The target is cystatin/monellin from Bacillariaceae.

Target sequence: MVIPGGHSESKKEISTHIRNIADQVRTELEGKVGVKFHDYEVLEYKQQVVAGMVYHLKIRIDDDLATYNCIHVRVFNPLPYTNQGPEVQKYEMQKSTEDPLETL

Starting minibinder sequence: SEEELEKELLKNPNPFKVIIAAIYIMAKNVFGDEEEEESEEDKELLKQFKALLKRESKKLKLSKKQKKKVKAIMNAKTKKEFIKELYKALQ

The predicted pose of the binder on its target:
């Protein structure tokens, strides 16, 4: 069910801030997945304000011509004054570019 | 800059200003250019920021002056007004 009035469309315009978030979690994500990514480009994201920020990211991790070359990742970035960095909460592998970015 | 603001708050920790600065930084990152038209997503994110401010400010015993600043921020109707009121509260 779509959440009325609260659902945000994913965004494809990727700011330096979003790239920095993705970069900060790359090593953790590779560790959880168990592989080193050959590519690492954020294609879309969603964001939500909680006790910090929750980001949902669609990241291309393989050749752009490959079919299932994306990962969907839920990242939590705590409030700045906690001095804690962003963390990977959930992920789903083997996504295509066309698979819609949904909350995890 | 955000880094300079964060550093200054850590040197002279005012819990109220720390919360306001954190929300200001987050809002600047989320809304980017506040001169752009309000989208429906912007309106929803604004509600979420206000909820965050309310939750975090409840953890503090606010002075009358600080309560007035929070009220002004909560009354903002647009992302531009919200960022403006946050900045004013940091001064």
């Amino acid at each position: 069910m779509v959440i009325p009035g609260g659902h945000s469309e994913s965004k494809k315009e990727i700011s330096t801030h979003i790239r920095n978030i993705a970069d900060q979690v790359r090593t953790e994500l590779e560790g959880k997945v168990g592989v080193k990514f050959h590519d690492y480009e954020v294609l879309e994201y969603k964001q939500q304000v909680v006790a910090g920020m929750v980001y949902h990211l669609k990241i291309r991790i393989d050749d752009d011509l490959a079919t299932y070359n994306c990962i969907h990742v839920r990242v939590f970035n705590p409030l700045p004054y906690t001095n804690q960095g962003p963390e990977v909460q959930k992920y789903e592998m083997q996504k295509s570019t066309e698979d819609p970015l949904e909350t995890l | 800059s955000e880094e300079e603001l964060e550093k200054e708050l850590l040197k002279n920790p005012n819990p109220f200003k720390v919360i306001i600065a954190a929300i200001y930084i987050m809002a600047k990152n989320v809304f980017g250019d506040e001169e752009e038209e309000e989208s429906e997503e912007d309106k929803e994110l604004l509600k979420q920021f206000k909820a965050l401010l309310k939750r975090e400010s409840k953890k503090l015993k606010l002075s009358k002056k600080q309560k007035k600043k929070v009220k002004a921020i909560m009354n903002a109707k647009t992302k531009k007004e919200f960022i403006k009121e946050l900045y004013k509260a940091l001064q």

Every structure and change in binding described here is computed, not measured.

## Mutant 1

With L45Y+F49A, the binder's predicted hold on the target loosens greatly relative to the starting design, the first baseline. Binder Phe49 originally rests against target Val49, while binder Leu45 only grazes target Gln47 and Val49. The mutant cannot be placed reliably on the target. Losing the phenyl ring may remove hydrophobic packing, but either substitution could be responsible.

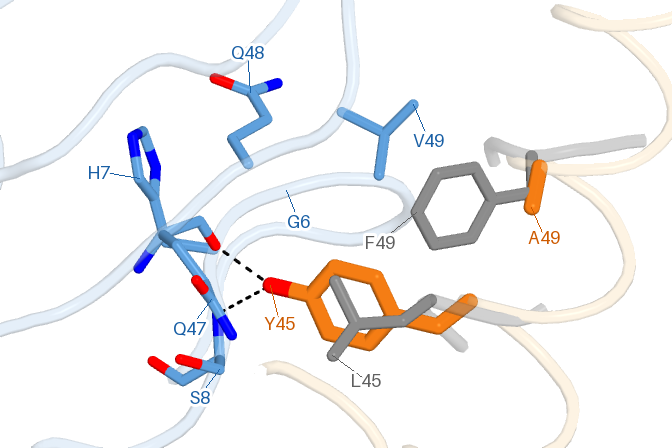
L45Y+F49A, with old side chains gray, new ones orange and target residues, including Ser8, Gln47 and Val49, blue. In every panel, a dashed line is a polar contact in that particular model; a bond that most other predictions lack is treated as absent in the text.

## Mutant 2

Set against the baseline, E41D+F49A is far inferior in predicted binding. Before substitution, binder Glu41 lies against target Ser8 and binder Phe49 against target Val49; afterward, no dependable complex emerges. F49A is common to both losses so far, which casts suspicion on it.

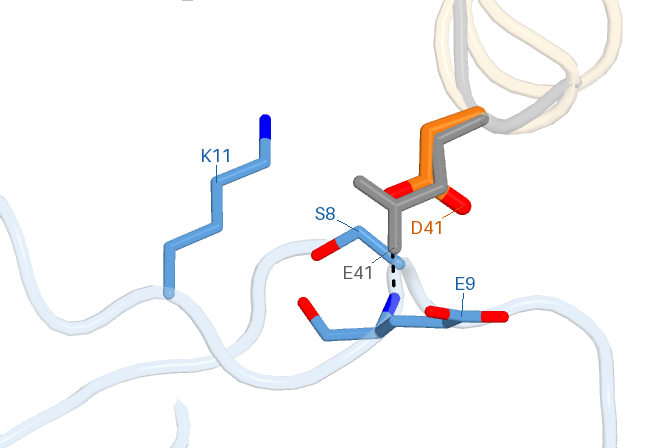
E41D beside target Ser8, Glu9 and Lys11.

## Mutant 3

The modelled grip of I19V+E41D tightens, and this mutant becomes the baseline. Binder Val19 keeps the contact that isoleucine makes with target Tyr81. Binder Asp41 retains target Ser8 and adds packing and a backbone hydrogen bond with target Glu9, despite the nearby like charge. The shorter acid may fit this loop better, though the gain belongs to the pair. Its tolerance here further implicates F49A in the previous mutant.

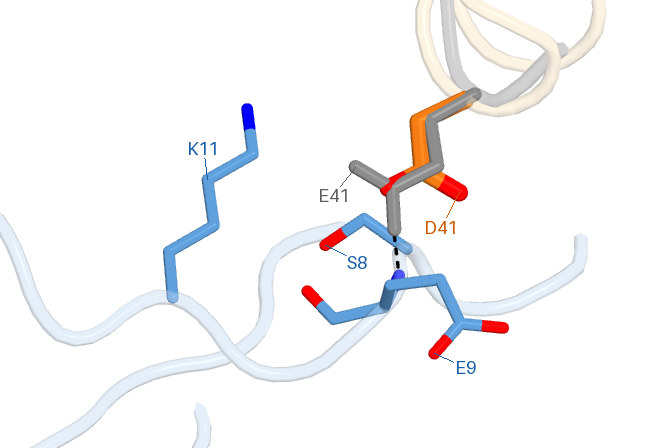
E41D with target Ser8, Glu9 and Lys11.

## Mutant 4

N29Q+V30Y shows sharply reduced binding in the prediction. In the baseline, binder Asn29 meets target His17, and binder Val30 sits against target Gln47 and Met53. A tyrosine ring may be too bulky for the valine's place, but the mutant's position is too uncertain to confirm this.

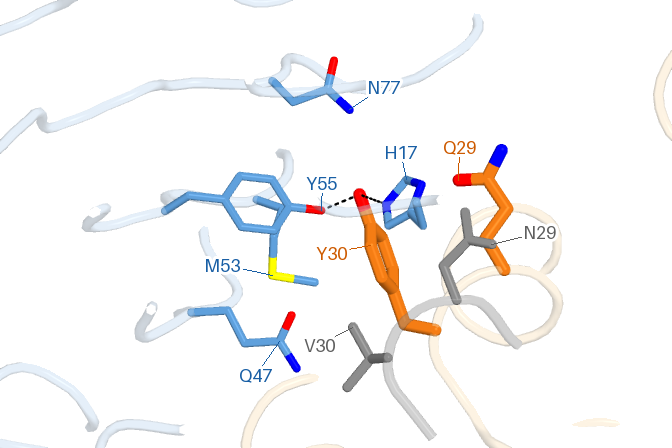
N29Q+V30Y near target His17, Gln47 and Met53.

## Mutant 5

For D41K+E56I, the computed verdict is much worse binding. Lysine reverses the charge of binder Asp41, which adjoins target Ser8 and Glu9, and isoleucine cannot reproduce the hydrogen bond from binder Glu56 to target Tyr81. Without a trustworthy model of the complex, both remain plausible causes.

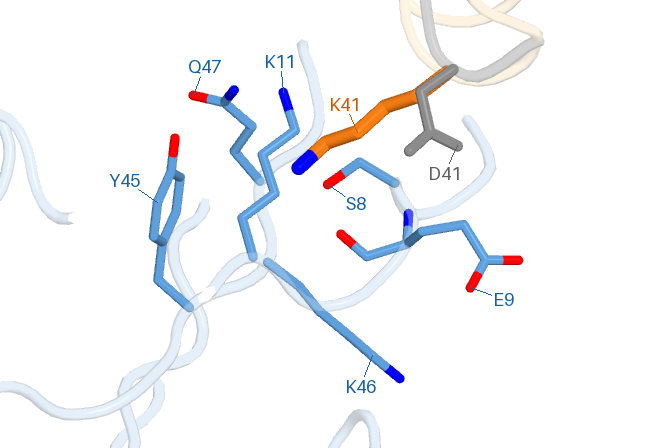
D41K, overlaid on the baseline pose, near target Ser8, Glu9 and Lys11.

## Mutant 6

When V19A+D41Y enters the baseline, predicted binding declines steeply. Binder Ala19 no longer holds target Tyr81. Binder Tyr41 lies against target Ser8 and Lys11 and hydrogen-bonds to Gln47, but gives up Glu9. Elsewhere, binder Gln48 loses its bond to the target Gly6 backbone, and binder Leu52 and Glu56 leave target Leu79. The new contacts apparently cannot repay these scattered losses.

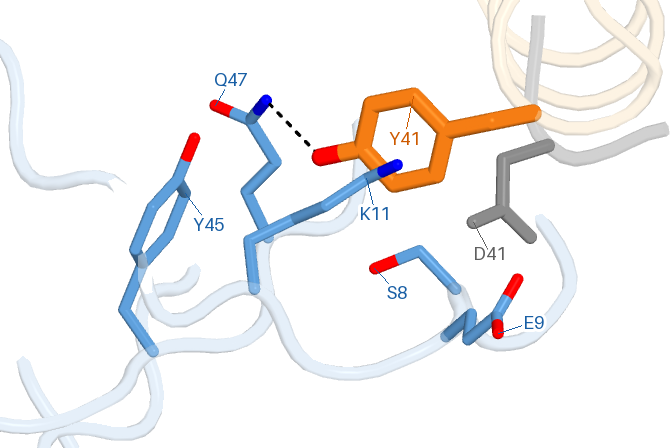
D41Y among target Ser8, Glu9, Lys11 and Gln47.

## Mutant 7

With L9E+L45Y, the binder's expected hold loosens. Binder position 9 makes no lasting target contact with either residue. Binder Tyr45 engages more than leucine does, touching target Ser8 and Gln47 and hydrogen-bonding to the serine. However, binder Val30 loses target Gln47, suggesting that the ring gains its place at a neighbor's expense.

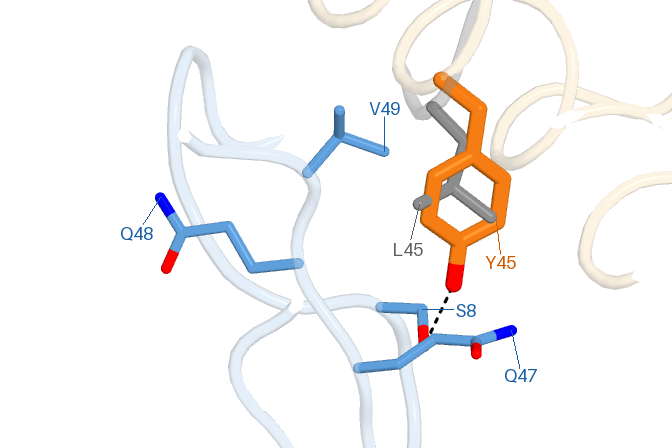
L45Y beside target Ser8, Gln47 and Val49.

## Mutant 8

Compared with the baseline, V30I+E56D is predicted to bind far less well. Isoleucine enlarges binder Val30 beside target Gln47 and Met53, while aspartate shortens binder Glu56, which touches target Leu79 and hydrogen-bonds to Tyr81. No reliable arrangement results, so crowding and insufficient reach are only conjectures.

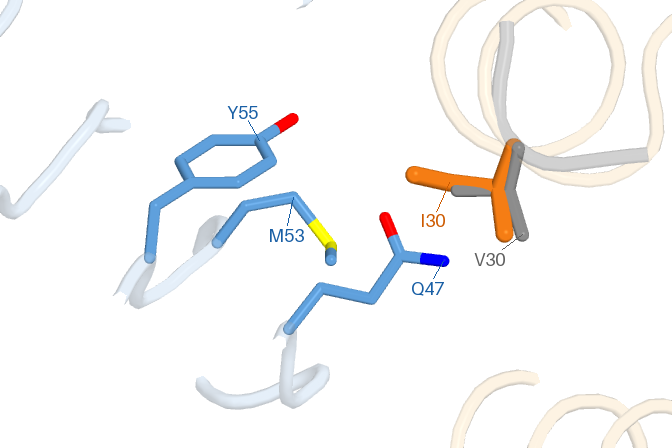
V30I with target Gln47, Met53 and Tyr55.

## Mutant 9

The computed grip of E44L+L45Y loosens markedly. Binder Leu44, like the glutamate it replaces, only skims the target loop around Gly6. Binder Tyr45 hydrogen-bonds to target Ser8 and Gln47, yet binder Val30 again parts from that glutamine. Added hydrogen bonds need not make a better interface.

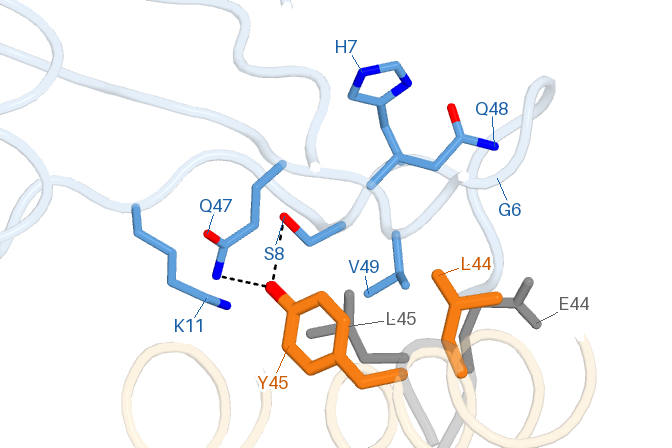
E44L+L45Y near target Gly6, His7, Ser8 and Gln47.

## Mutant 10

A22S+E44K shows improved predicted binding and is carried forward as the baseline. Binder Ala22 lies against target Pro80 and Tyr81; serine keeps the proline contact and hydrogen-bonds to the Tyr81 backbone. Binder Lys44 turns a glancing approach into packing against target Gly6 and a hydrogen bond to the His7 backbone.

Binder Leu10 also gains target Pro80 and Tyr81, and binder Glu56 now packs against that tyrosine. Loops often leave backbone groups free to pair, which may explain why polar side chains suit both sites, although neither substitution is tested alone.

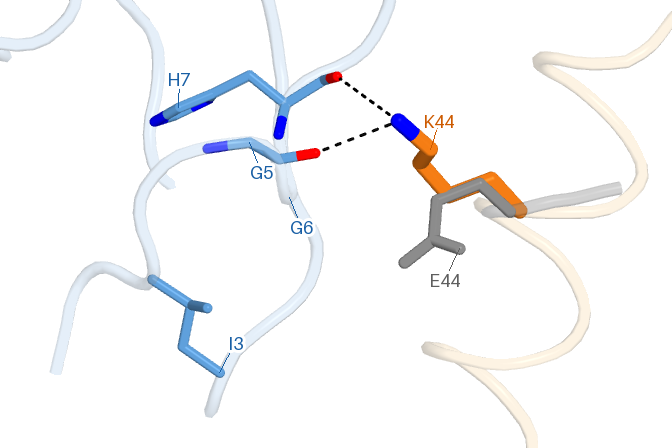
E44K beside target Ile3, Gly5, Gly6 and His7.

## Mutant 11

The predicted verdict on N29Q+E56F is much weaker binding. Binder Gln29 preserves the contact with target His17. Binder Phe56 keeps target Leu79 but forfeits both packing and hydrogen bonding with Tyr81, the likelier source of harm. The binder's Leu10, Leu52 and Arg55 also lose target Pro80, Leu79 and Val50, respectively, and new contacts with target Gly5 and Lys11 do not appear to compensate.

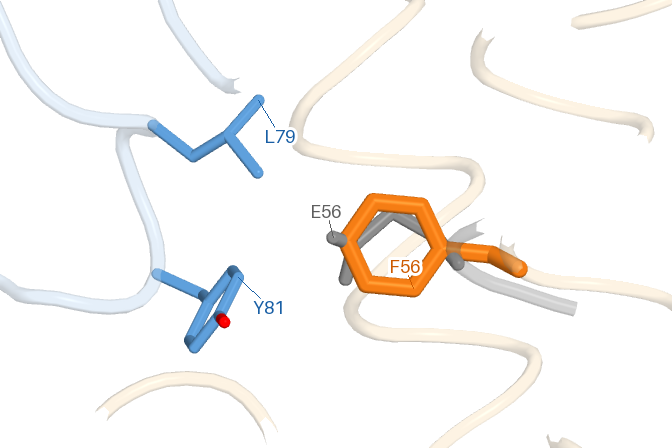
E56F with target Leu79 and Tyr81.

## Mutant 12

When M26W+R55Y is introduced, modelled binding falls sharply. Binder Met26 normally nestles among target Gly52, Met53, Leu79 and Pro80, and binder Arg55 hydrogen-bonds to the target Val50 backbone. Rigid rings may be poor replacements for these flexible chains, though the mutant yields no credible pose to inspect.

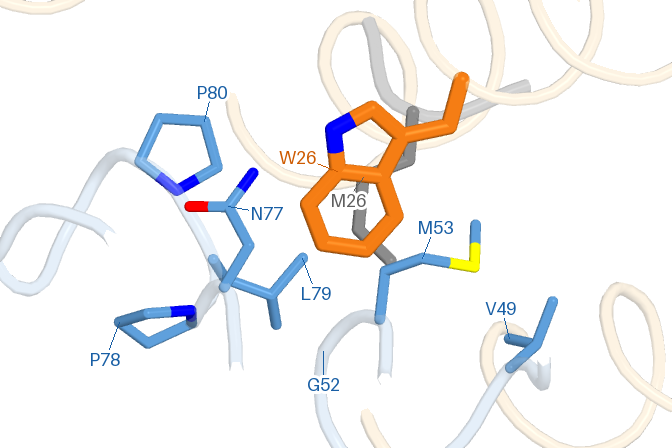
M26W among target Gly52, Met53, Leu79 and Pro80.

## Mutant 13

With I25L+L52V, the predicted hold slackens greatly. Binder Ile25 only brushes target Pro80, whereas binder Leu52 spans target Val49 and Leu79. Valine may be too short to bridge that hydrophobic pair, but the new contacts cannot be established.

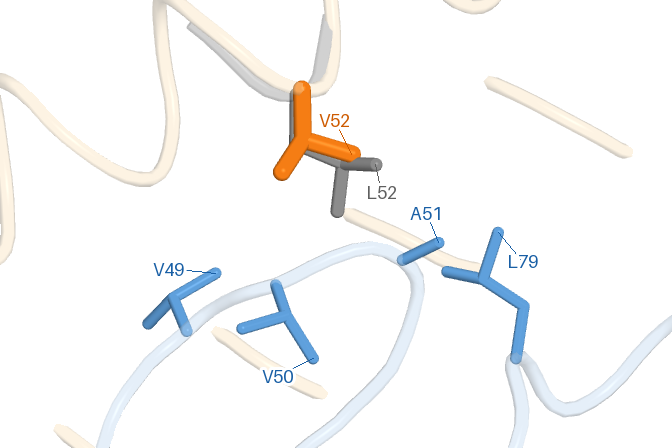
L52V near target Val49, Val50, Ala51 and Leu79.

## Mutant 14

Against the baseline, V18I+V30L proves far inferior in computed binding. Binder Val18 adjoins target Tyr81, and binder Val30 adjoins target Gln47 and Met53. Each gains just one carbon, yet the binder's placement becomes uncertain, suggesting a close steric fit at one or both sites.

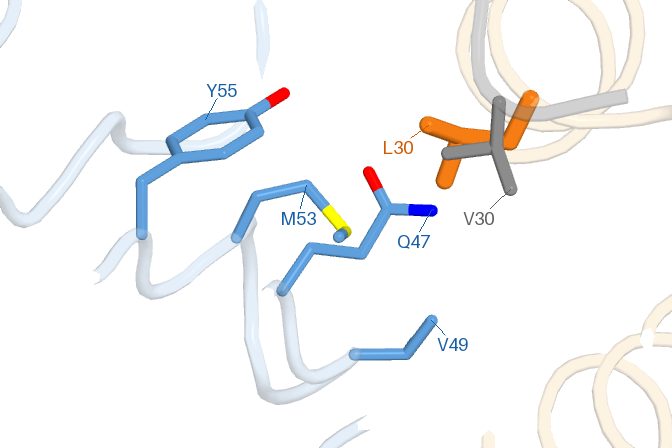
V30L with target Gln47, Val49, Met53 and Tyr55.

## Mutant 15

The expected grip of N29E+L45E weakens severely. Acids replace binder Asn29, beside target His17, and binder Leu45, at the edge of target Gln47 and Val49. Partly burying a charge could be costly, but there is no dependable structure to support that explanation.

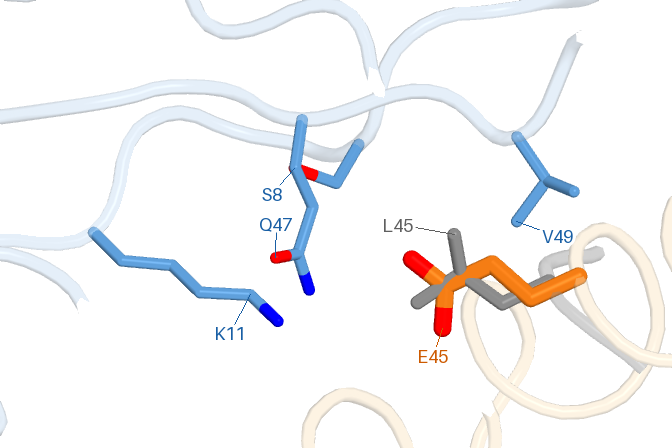
L45E near target Ser8, Lys11, Gln47 and Val49.

## Mutant 16

D41N+F49M shows greatly reduced predicted binding. In the current baseline, binder Asp41 forms a salt bridge with target Lys11, which neutral asparagine cannot retain. Methionine removes the flat ring that binder Phe49 presents to target Val49. Either loss could matter, and the mutant's docking remains unresolved.

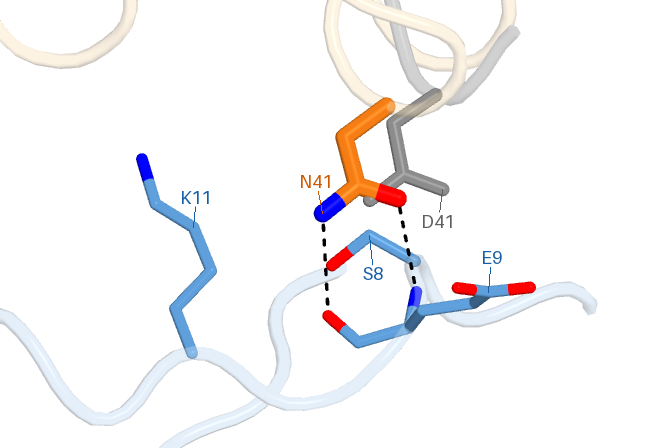
D41N beside target Ser8, Glu9 and Lys11.

## Mutant 17

For S22Y+L45Q, the modelled verdict is far poorer binding. Tyrosine may overfill the space where binder Ser22 meets target Pro80 and the Tyr81 backbone, while glutamine makes binder position 45 polar near target Val49. The model offers no firm placement to distinguish these effects.

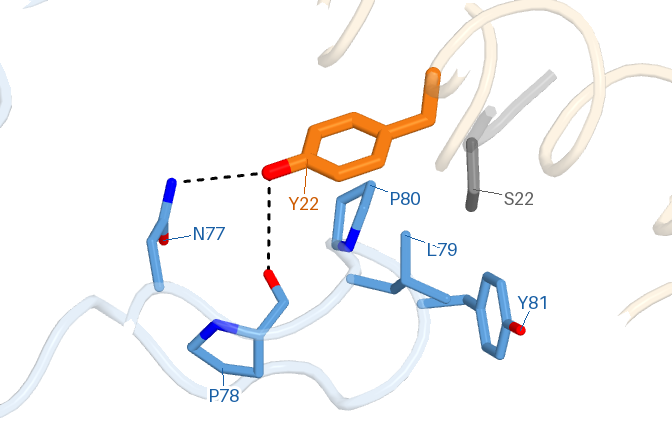
S22Y near target Leu79, Pro80 and Tyr81.

## Mutant 18

When I25K+V30I is added to the baseline, predicted binding drops steeply. Binder Lys25 settles against target Pro80, previously only brushed, and binder Ile30 adds target Tyr55 to Gln47 and Met53. However, binder Leu10 loses target Pro80 and Tyr81, and binder Glu56 loses its packing with that tyrosine. Disturbing this loop seems to outweigh the local gains.

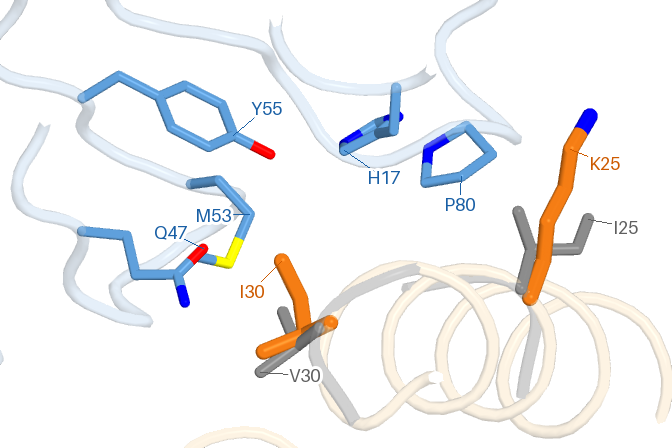
I25K+V30I with target Gln47, Met53, Tyr55 and Pro80.

## Mutant 19

With S22D+F49W, the computed hold loosens greatly. Aspartate lacks the donor hydroxyl of binder Ser22, which bonds to the target Tyr81 backbone, and tryptophan enlarges binder Phe49 beside target Val49. No convincing complex emerges, leaving charge and bulk as possible causes.

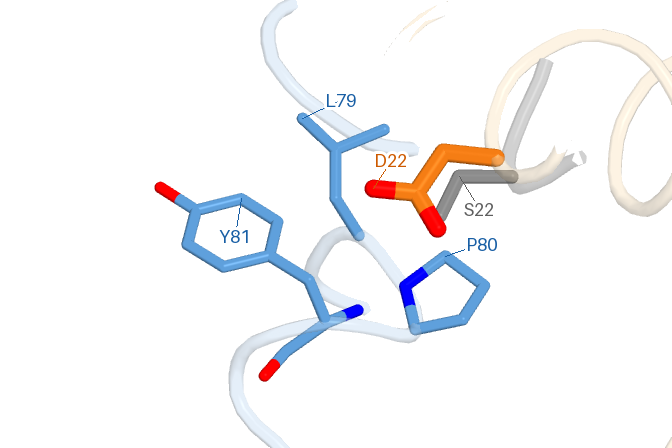
S22D beside target Leu79, Pro80 and Tyr81.

## The resulting design

The best design is mutant 10, which carries I19V+A22S+E41D+E44K. It is predicted to bind far better than the starting design, and its interface is modelled with confidence.

Final sequence: SEEELEKELLKNPNPFKVVIASIYIMAKNVFGDEEEEESEDDKKLLKQFKALLKRESKKLKLSKKQKKKVKAIMNAKTKKEFIKELYKALQ

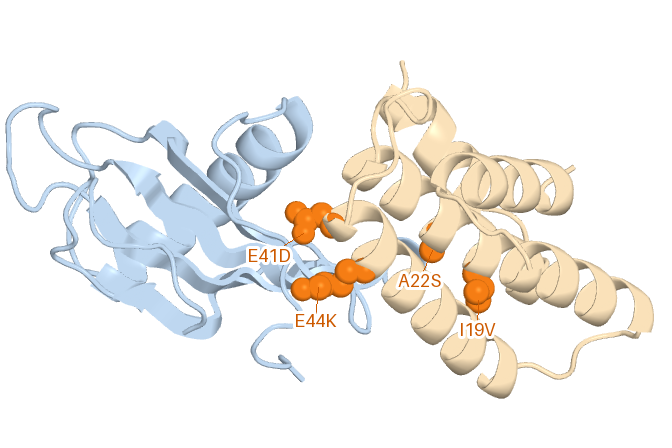
The final complex, with the target pale blue, the binder pale orange and side chains that differ from the start as orange spheres.

The predictions favor a binder that surrounds the target's Leu79, Pro80 and Tyr81 loop. On the binder, this means hydrophobic Leu10, Val18 and Val19, flexible Met26, a small hydrogen-bonding serine at 22 and a long polar glutamate at 56. Along the target stretch from Gln47 to Met53, they favor keeping the binder's compact Val30 and hydrophobic Phe49 and Leu52, with its Gln48 and Arg55 bonding to the target backbone. Binder Asn29 stays against target His17. Facing the target loop from Gly6 to Lys11, the preferred binder has a short acid at 41 and lysine at 44.

The predictions disfavor mutants that enlarge binder Val30, replace Phe49 or Glu56, shorten Leu52, remove the acid at 41, put rings at 22 or 26, or put tyrosine or polar residues at 45. Because the substitutions come in pairs, these warnings are firmest where they recur, at binder positions 30, 41, 45, 49 and 56. Overall, the favored designs add hydrogen bonds to the target's loop backbone while leaving the existing packing intact.